# Reading a nanobody interface with an SCP2 domain-containing protein

The target is an SCP2 domain-containing protein from Bacillaceae.

Target sequence: MRESIELFANEVGGKAHILQLIKKLDLCLKLESEKEEVYLVFKGGRVELLTSNLNSQFQITIKGSEASIAGLLKGEFKLRQGLRWGYYTVEDGPFRDLLVLESIFYLARPLSA

Starting nanobody, numbered sequentially along the chain: EVQLLESGGGEVQPGGSLRLSCAASGFTISYYGMSWYRQAPGKQREWVSTINAGGGTHYAESVKGRFTISRDNAKNTLYLQMSSLRAEDTAVYYCAKIIDSDDYDDYGGYYYWGQGTLVTVKP

A model of the two together, with the target as the first chain:
Amino acid sequence: MRESIELFANEVGGKAHILQLIKKLDLCLKLESEKEEVYLVFKGGRVELLTSNLNSQFQITIKGSEASIAGLLKGEFKLRQGLRWGYYTVEDGPFRDLLVLESIFYLARPLSA
Amino acid sequence: EVQLLESGGGEVQPGGSLRLSCAASGFTISYYGMSWYRQAPGKQREWVSTINAGGGTHYAESVKGRFTISRDNAKNTLYLQMSSLRAEDTAVYYCAKIIDSDDYDDYGGYYYWGQGTLVTVKP
Repeated sequence: MRESIELFANEVGGKAHILQLIKKLDLCLKLESEKEEVYLVFKGGRVELLTSNLNSQFQITIKGSEASIAGLLKGEFKLRQGLRWGYYTVEDGPFRDLLVLESIFYLARPLSA
Repeated sequence: EVQLLESGGGEVQPGGSLRLSCAASGFTISYYGMSWYRQAPGKQREWVSTINAGGGTHYAESVKGRFTISRDNAKNTLYLQMSSLRAEDTAVYYCAKIIDSDDYDDYGGYYYWGQGTLVTVKP
């Protein structure tokens, strides 16, 4: 899962339209797999990766297999399609923020050419 | 209209078994991931298990090896086979279906829920 987060962070830094979407977020996203949990903190127009719960506050939790979370982070499918398929579950948080996250992850898809 | 009707709860001794059912209507369950959640008194709802649309299954660590999620597409019904039950499994069990529209959060979250079925594992 960490390799996919690093790829996501690299793609975000290169795409101004994704940075504009990130500015709309003020949330902590918990990504939980069978092996580990990590946190993406979206604040002040930035995203930071944390490996421990420094604030104990979570606004959205996505829980699934490492493979499913990796696919989401790589933009291989839209977030709500993965939810529909049951690749992961989502806990709490504003639906508006979930839709912004969906756009960010899908647009962060690495270009093959 | 989406409806989810859980059944099969009851009282059981430690080490016992139960099978929960969730009869679904208003949608075809084979097109969706379907999940079981549970809520013990005074605690937050916790995820138990999911069967994805392709048939893959996933479990919370606390129930792995003891619980089996399955579905019968012809009956549009989701199941949870529980075995080796423990006192900490005592809870109301809910089945859940994701809301897949762009509706507001006036549904109180991301899921349609059933009314629940109580499982009590006696001390």

Every structure and outcome here comes from a computational prediction, not from an experiment.

## Step 1: Position 111

Arginine in place of the nanobody's Tyr111 ranks far worse than the start, which remains the parent sequence. This CDR3 tyrosine lies against target Val90 and hydrogen-bonds to its backbone. A flexible, charged side chain probably replaces that fit poorly, although the variant cannot be placed reliably on the target.

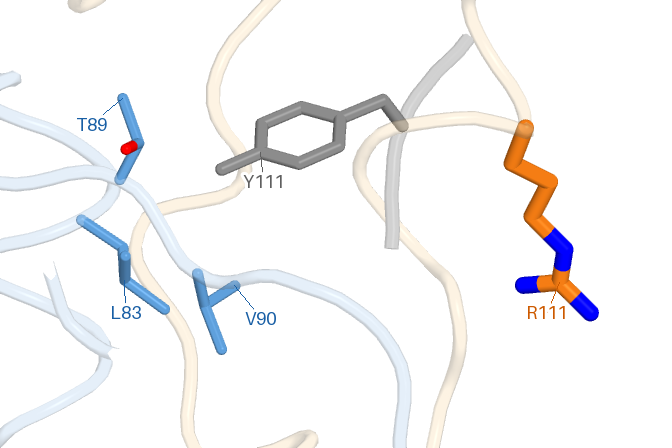
Arginine (orange) in place of Tyr111 (gray), overlaid on the parent's pose beside target Leu83, Thr89 and Val90 (blue). Only one of the repeated predictions is pictured each time, with dashes for its possible hydrogen bonds; only those that persist from model to model count as bonds in the text.

## Step 2: Positions 32 and 102

Glutamine in place of Tyr32, with isoleucine in place of Asp102, is predicted to impair binding, and neither is kept. In the parent sequence, Tyr32 of CDR1 rests against target Arg84, while Asp102 of CDR3 has no steady partner. Losing the ring may explain the decline, but the substitutions come together and the new geometry is uncertain.

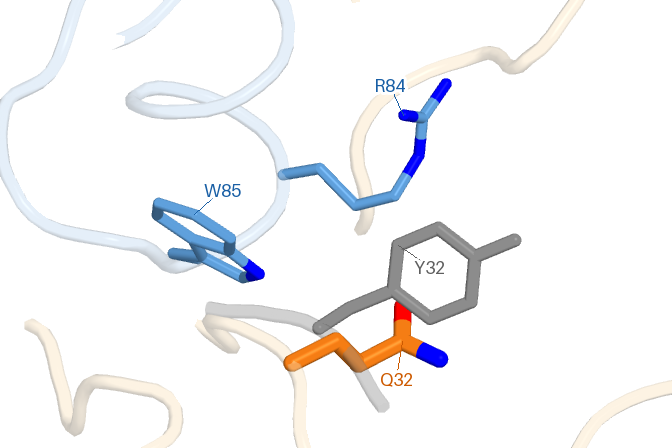
Glutamine in place of Tyr32, near target Arg84 and Trp85.

## Step 3: Positions 35 and 110

With leucine in place of Ser35 and alanine in place of Tyr110, the design ranks far worse and is dropped. Ser35 only grazes target Thr89. Tyr110, in CDR3, nestles among target Val90, Glu91, Asp92, Gly93, Phe95 and Leu98, hydrogen-bonding to the backbone of Asp92, Gly93 and Pro94. No dependable pose emerges, and alanine is presumably too small to fill this site.

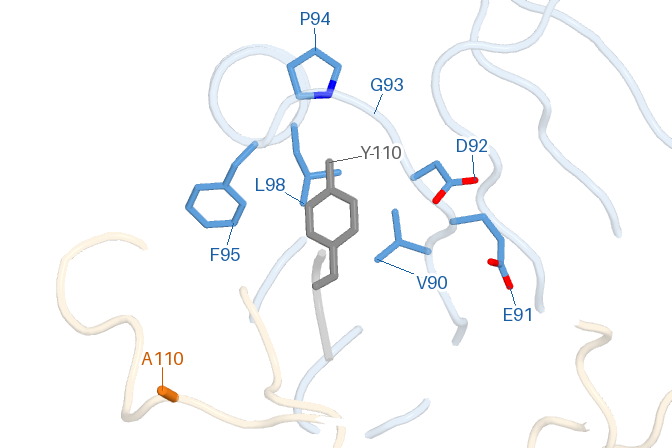
Alanine in place of Tyr110, overlaid on the parent's pose with target Val90 through Phe95 and Leu98.

## Step 4: Position 110

Threonine in place of Tyr110 is predicted to impair binding severely, so tyrosine stays. This substitution isolates the position, and it alone leaves the docking uncertain. Threonine keeps a hydroxyl but probably lacks the reach and surface to span the target loop and the neighboring Phe95 and Leu98.

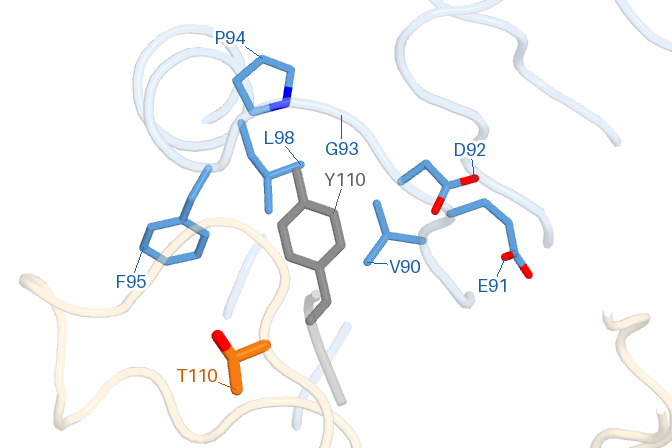
Threonine in place of Tyr110, superimposed on the parent's pose with target Val90 through Phe95 and Leu98.

## Step 5: Positions 32 and 52

Glutamate in place of Tyr32 and tyrosine in place of Asn52 together rank far worse, leaving the parent sequence unchanged. Glutamate might seem a natural partner for target Arg84, but there is no reliable pose to support a salt bridge. Asn52 of CDR2 sits against target Gly86, where a large ring may not fit. Either substitution could be responsible.

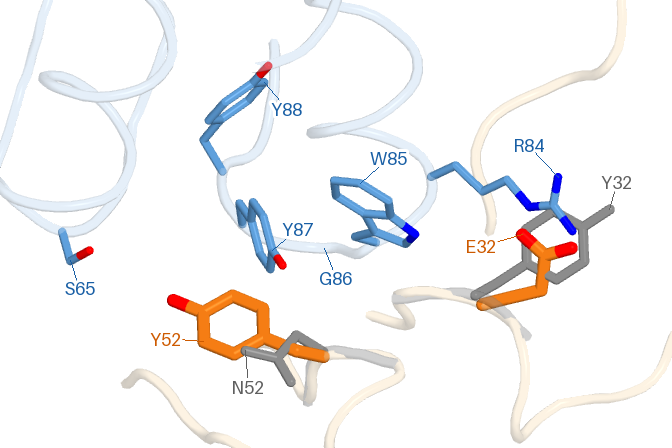
Tyrosine in place of Asn52 and glutamate in place of Tyr32, overlaid on the parent's pose near target Ser65 and Arg84 through Tyr88.

## Step 6: Positions 105 and 110

A variant with tyrosine in place of Asp105 and tryptophan in place of Tyr110 ranks worse and is set aside. Asp105 makes no lasting target contact, so suspicion falls on position 110. Tryptophan remains aromatic but may suit the target loop less well in shape and hydrogen bonding. Its actual contacts are unresolved.

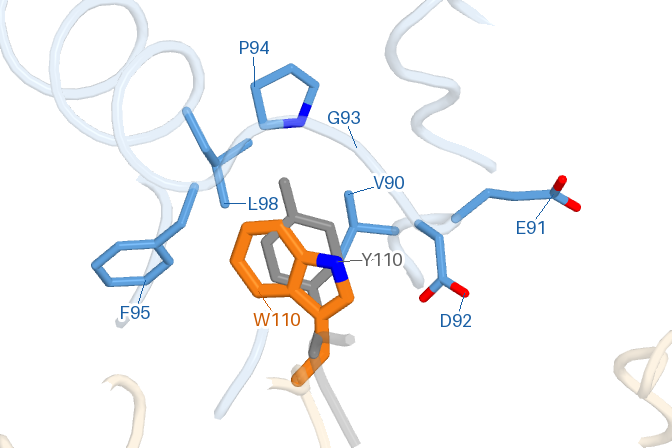
Tryptophan in place of Tyr110, beside target Val90 through Phe95 and Leu98.

## Step 7: Position 52

Serine in place of Asn52 is predicted to impair binding sharply, and asparagine is retained. The shorter side chain may fail to reach target Gly86. That modest contact does not fully explain so large a loss, and the variant offers no trustworthy pose to inspect.

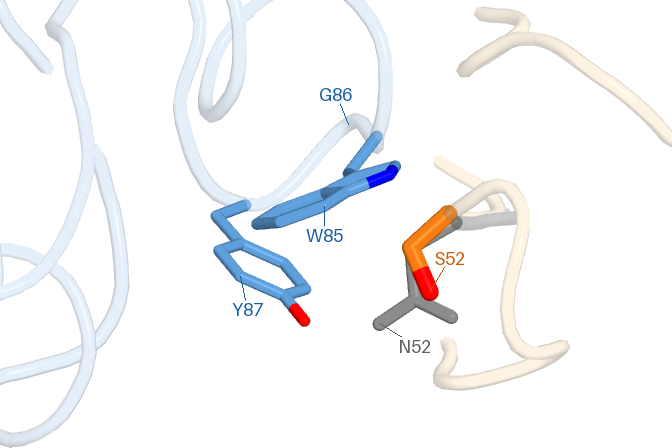
Serine in place of Asn52, laid over the parent's pose beside target Trp85, Gly86 and Tyr87.

## Step 8: Positions 100 and 110

Glutamine in place of Asp100, combined with glutamate in place of Tyr110, ranks far worse and is not carried forward. Asp100 merely brushes target Arg84. Although the new arrangement is uncertain, the likelier cost is trading an aromatic ring for a charge beside the target's nonpolar Phe95 and Leu98.

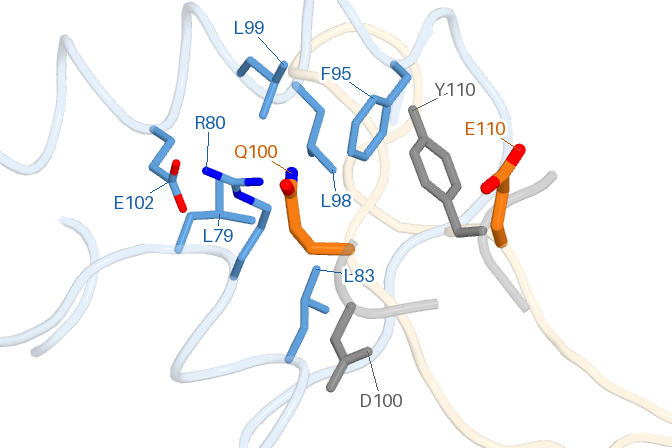
Glutamate in place of Tyr110 and glutamine in place of Asp100, overlaid on the parent's pose near target Arg80, Leu83, Phe95 and Leu98.

## Step 9: Position 98

With alanine in place of Ile98, the nanobody ranks far worse, so isoleucine stays. This CDR3 residue makes a hydrophobic contact with Leu83 on a target helix. Trimming it to a methyl group plausibly leaves a gap, though the resulting complex is too uncertain to confirm one.

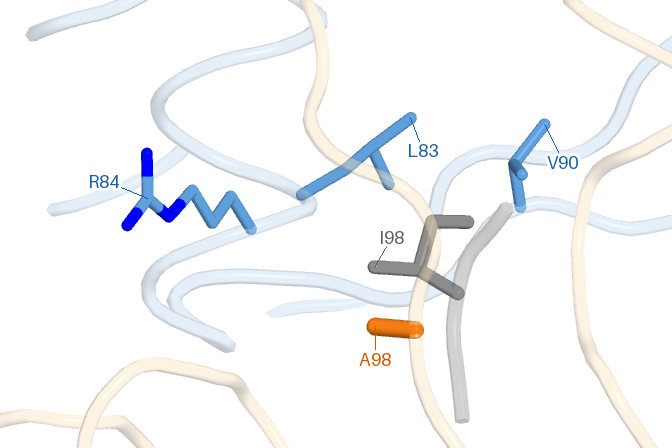
Alanine in place of Ile98, superimposed on the parent's pose near target Leu83, Arg84 and Val90.

## Step 10: Positions 32 and 110

Asparagine in place of Tyr32 and isoleucine in place of Tyr110 are predicted to impair binding greatly, and both are dropped. The pair removes the rings facing target Arg84 and the Val90 loop, and no clear docking remains. Isoleucine is hydrophobic but has neither a flat face nor a hydroxyl, which may contribute.

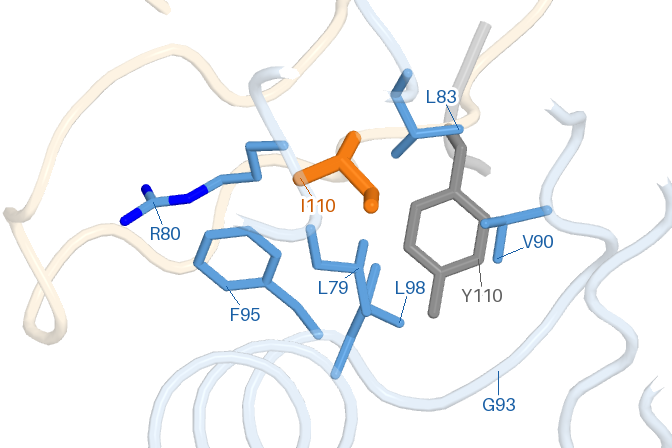
Isoleucine in place of Tyr110, with target residues including Leu83, Val90, Phe95 and Leu98.

## Step 11: Positions 50 and 111

Arginine in place of Thr50, alongside tryptophan in place of Tyr111, ranks far worse, and the parent sequence stands. Thr50 of CDR2 meets target Gly86, while Tyr111 meets target Val90. Both replacements are larger, so crowding is plausible, but neither can be positioned with confidence.

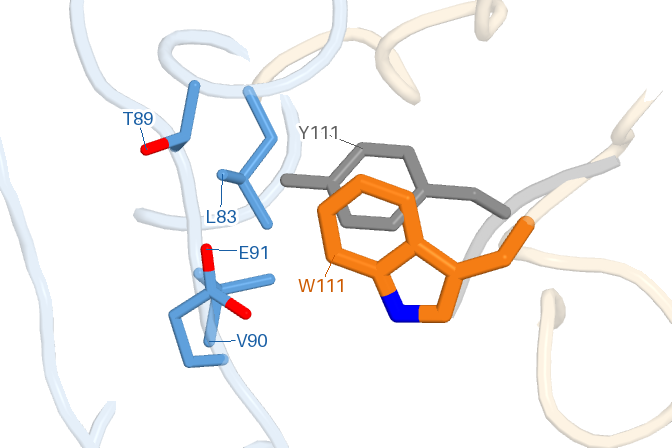
Tryptophan in place of Tyr111, overlaid on the parent's pose by target Leu83, Thr89, Val90 and Glu91.

## Step 12: Positions 100 and 110

Given asparagine in place of Asp100 and phenylalanine in place of Tyr110, the design ranks far worse and is discarded. Phenylalanine keeps the ring without the hydroxyl, suggesting that hydrogen bonding to the target loop matters. However, the pose is unresolved, and removing the charge of Asp100 near target Arg84 could also contribute.

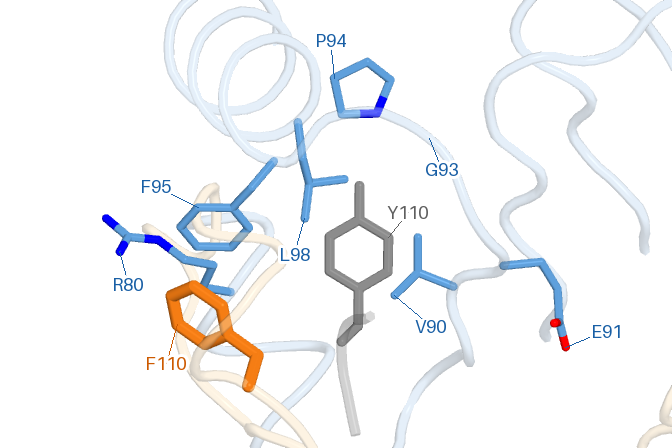
Phenylalanine in place of Tyr110, laid over the parent's pose with target residues including Val90, Gly93, Pro94 and Phe95.

## Step 13: Positions 31 and 53

Serine in place of Tyr31 and valine in place of Ala53 together rank better, and both enter the parent sequence. Position 31 only skims target Arg84, before and after. Val53 of CDR2, like alanine, rests on target Trp85 and forms a backbone-to-backbone hydrogen bond with it. Valine may cover the tryptophan more fully, but the unchanged contacts do not reveal which substitution helps.

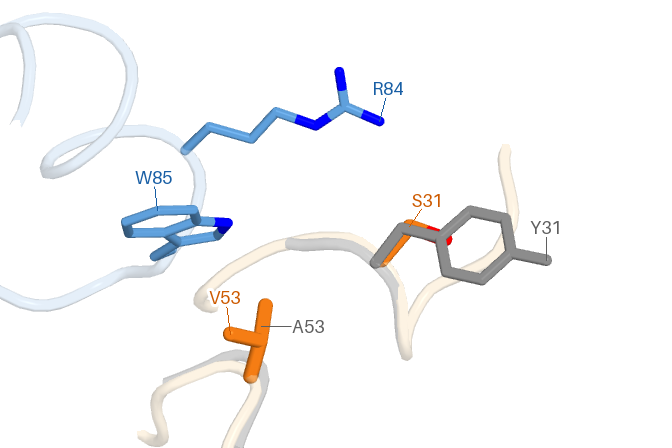
Valine in place of Ala53 and serine in place of Tyr31, beside target Arg84 and Trp85.

## Step 14: Position 101

Phenylalanine in place of Ser101 is predicted to improve binding and is carried forward. The CDR3 serine touches target Arg80 and hydrogen-bonds to it. Phenylalanine gives up that bond but lies against Arg80, Leu83 and Phe95, all in target helices. The broader nonpolar contact appears to outweigh the lost polar one.

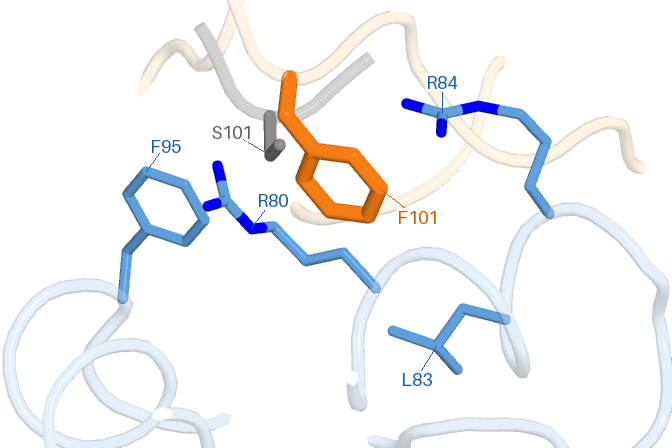
Phenylalanine in place of Ser101, with target Arg80, Leu83, Arg84 and Phe95.

## Step 15: Positions 52 and 111

With threonine in place of Asn52 and glutamine in place of Tyr111, the design ranks worse, and neither is kept. In the current parent sequence, Asn52 contacts target Gly86 and Tyr87, whereas threonine retains only Tyr87. Gln111 loses the hydrogen bond to target Val90 and scarcely reaches that residue. Either loss could explain the result.

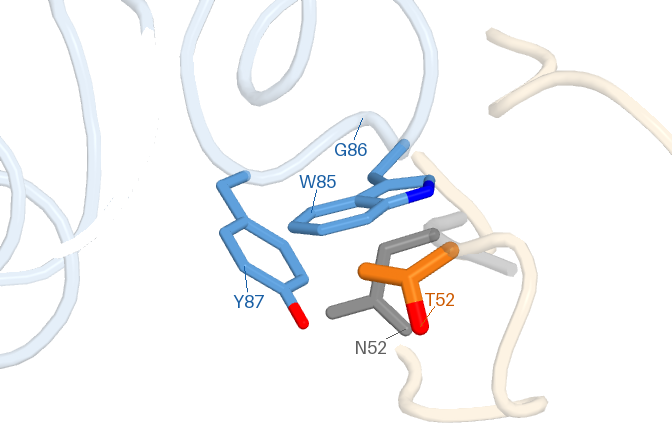
Threonine in place of Asn52, near target Trp85, Gly86 and Tyr87.

## Step 16: Position 58

Leucine in place of His58 ranks better and joins the parent sequence. The CDR2 histidine makes only glancing contact with target Ser65, while leucine settles against Gly64 in a target strand. Glycine leaves its backbone accessible, which may give a nonpolar side chain a surface to rest on.

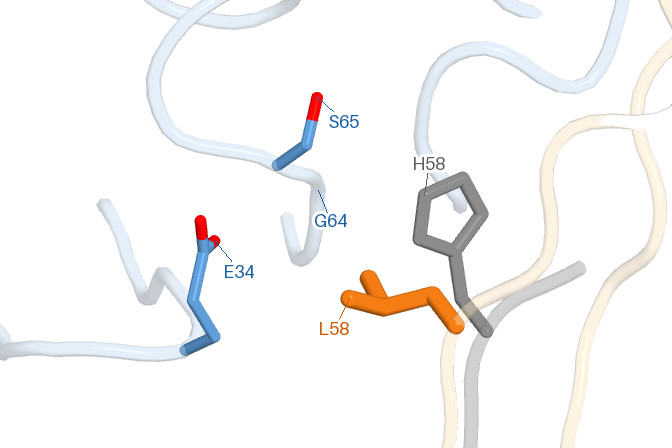
Leucine in place of His58, near target Glu34, Gly64 and Ser65.

## What this target wants from a binder

The best design carries Ser31, Val53, Leu58 and Phe101. It ranks far better than the start, and its interface is predicted with confidence.

Final sequence: EVQLLESGGGEVQPGGSLRLSCAASGFTISSYGMSWYRQAPGKQREWVSTINVGGGTLYAESVKGRFTISRDNAKNTLYLQMSSLRAEDTAVYYCAKIIDFDDYDDYGGYYYWGQGTLVTVKP

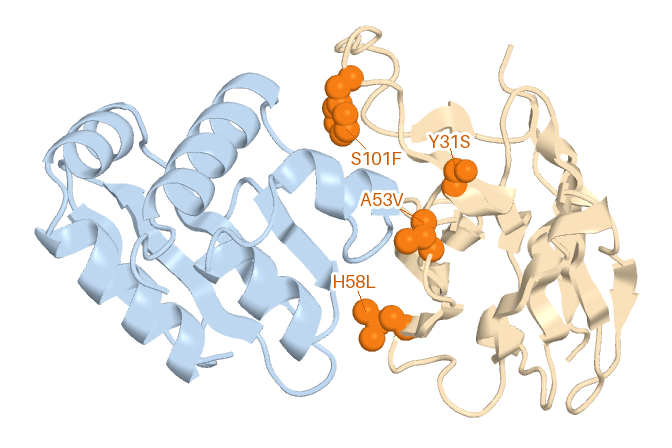
The final complex, with the target pale blue, the nanobody pale orange and side chains that differ from the start as orange spheres.

In CDR3, the predictions favor tyrosines at 110 and 111, which combine ring packing with hydrogen bonds to the target backbone between Val90 and Phe95. They also favor substantial hydrophobic side chains facing the target helices: Ile98 against Leu83, and Phe101 across Arg80, Leu83 and Phe95.

In CDR2, they favor asparagine at 52 beside target Gly86 and Tyr87, and leucine at 58 over target Gly64. Support for Val53, Thr50 and CDR1's Tyr32 comes only from paired substitutions. The nanobody's Gly33 bonds to the backbone of target Arg84, its Trp47 meets Lys63 and its Tyr104 meets Phe95, but those positions remain untested.

The predictions argue against shrinking Ile98 or Asn52, putting arginine at 111, or replacing Tyr110. Even aromatic replacements for Tyr110 or Tyr111 rank worse in the pairs tried. The favored pattern preserves these contacts while adding nonpolar packing around them.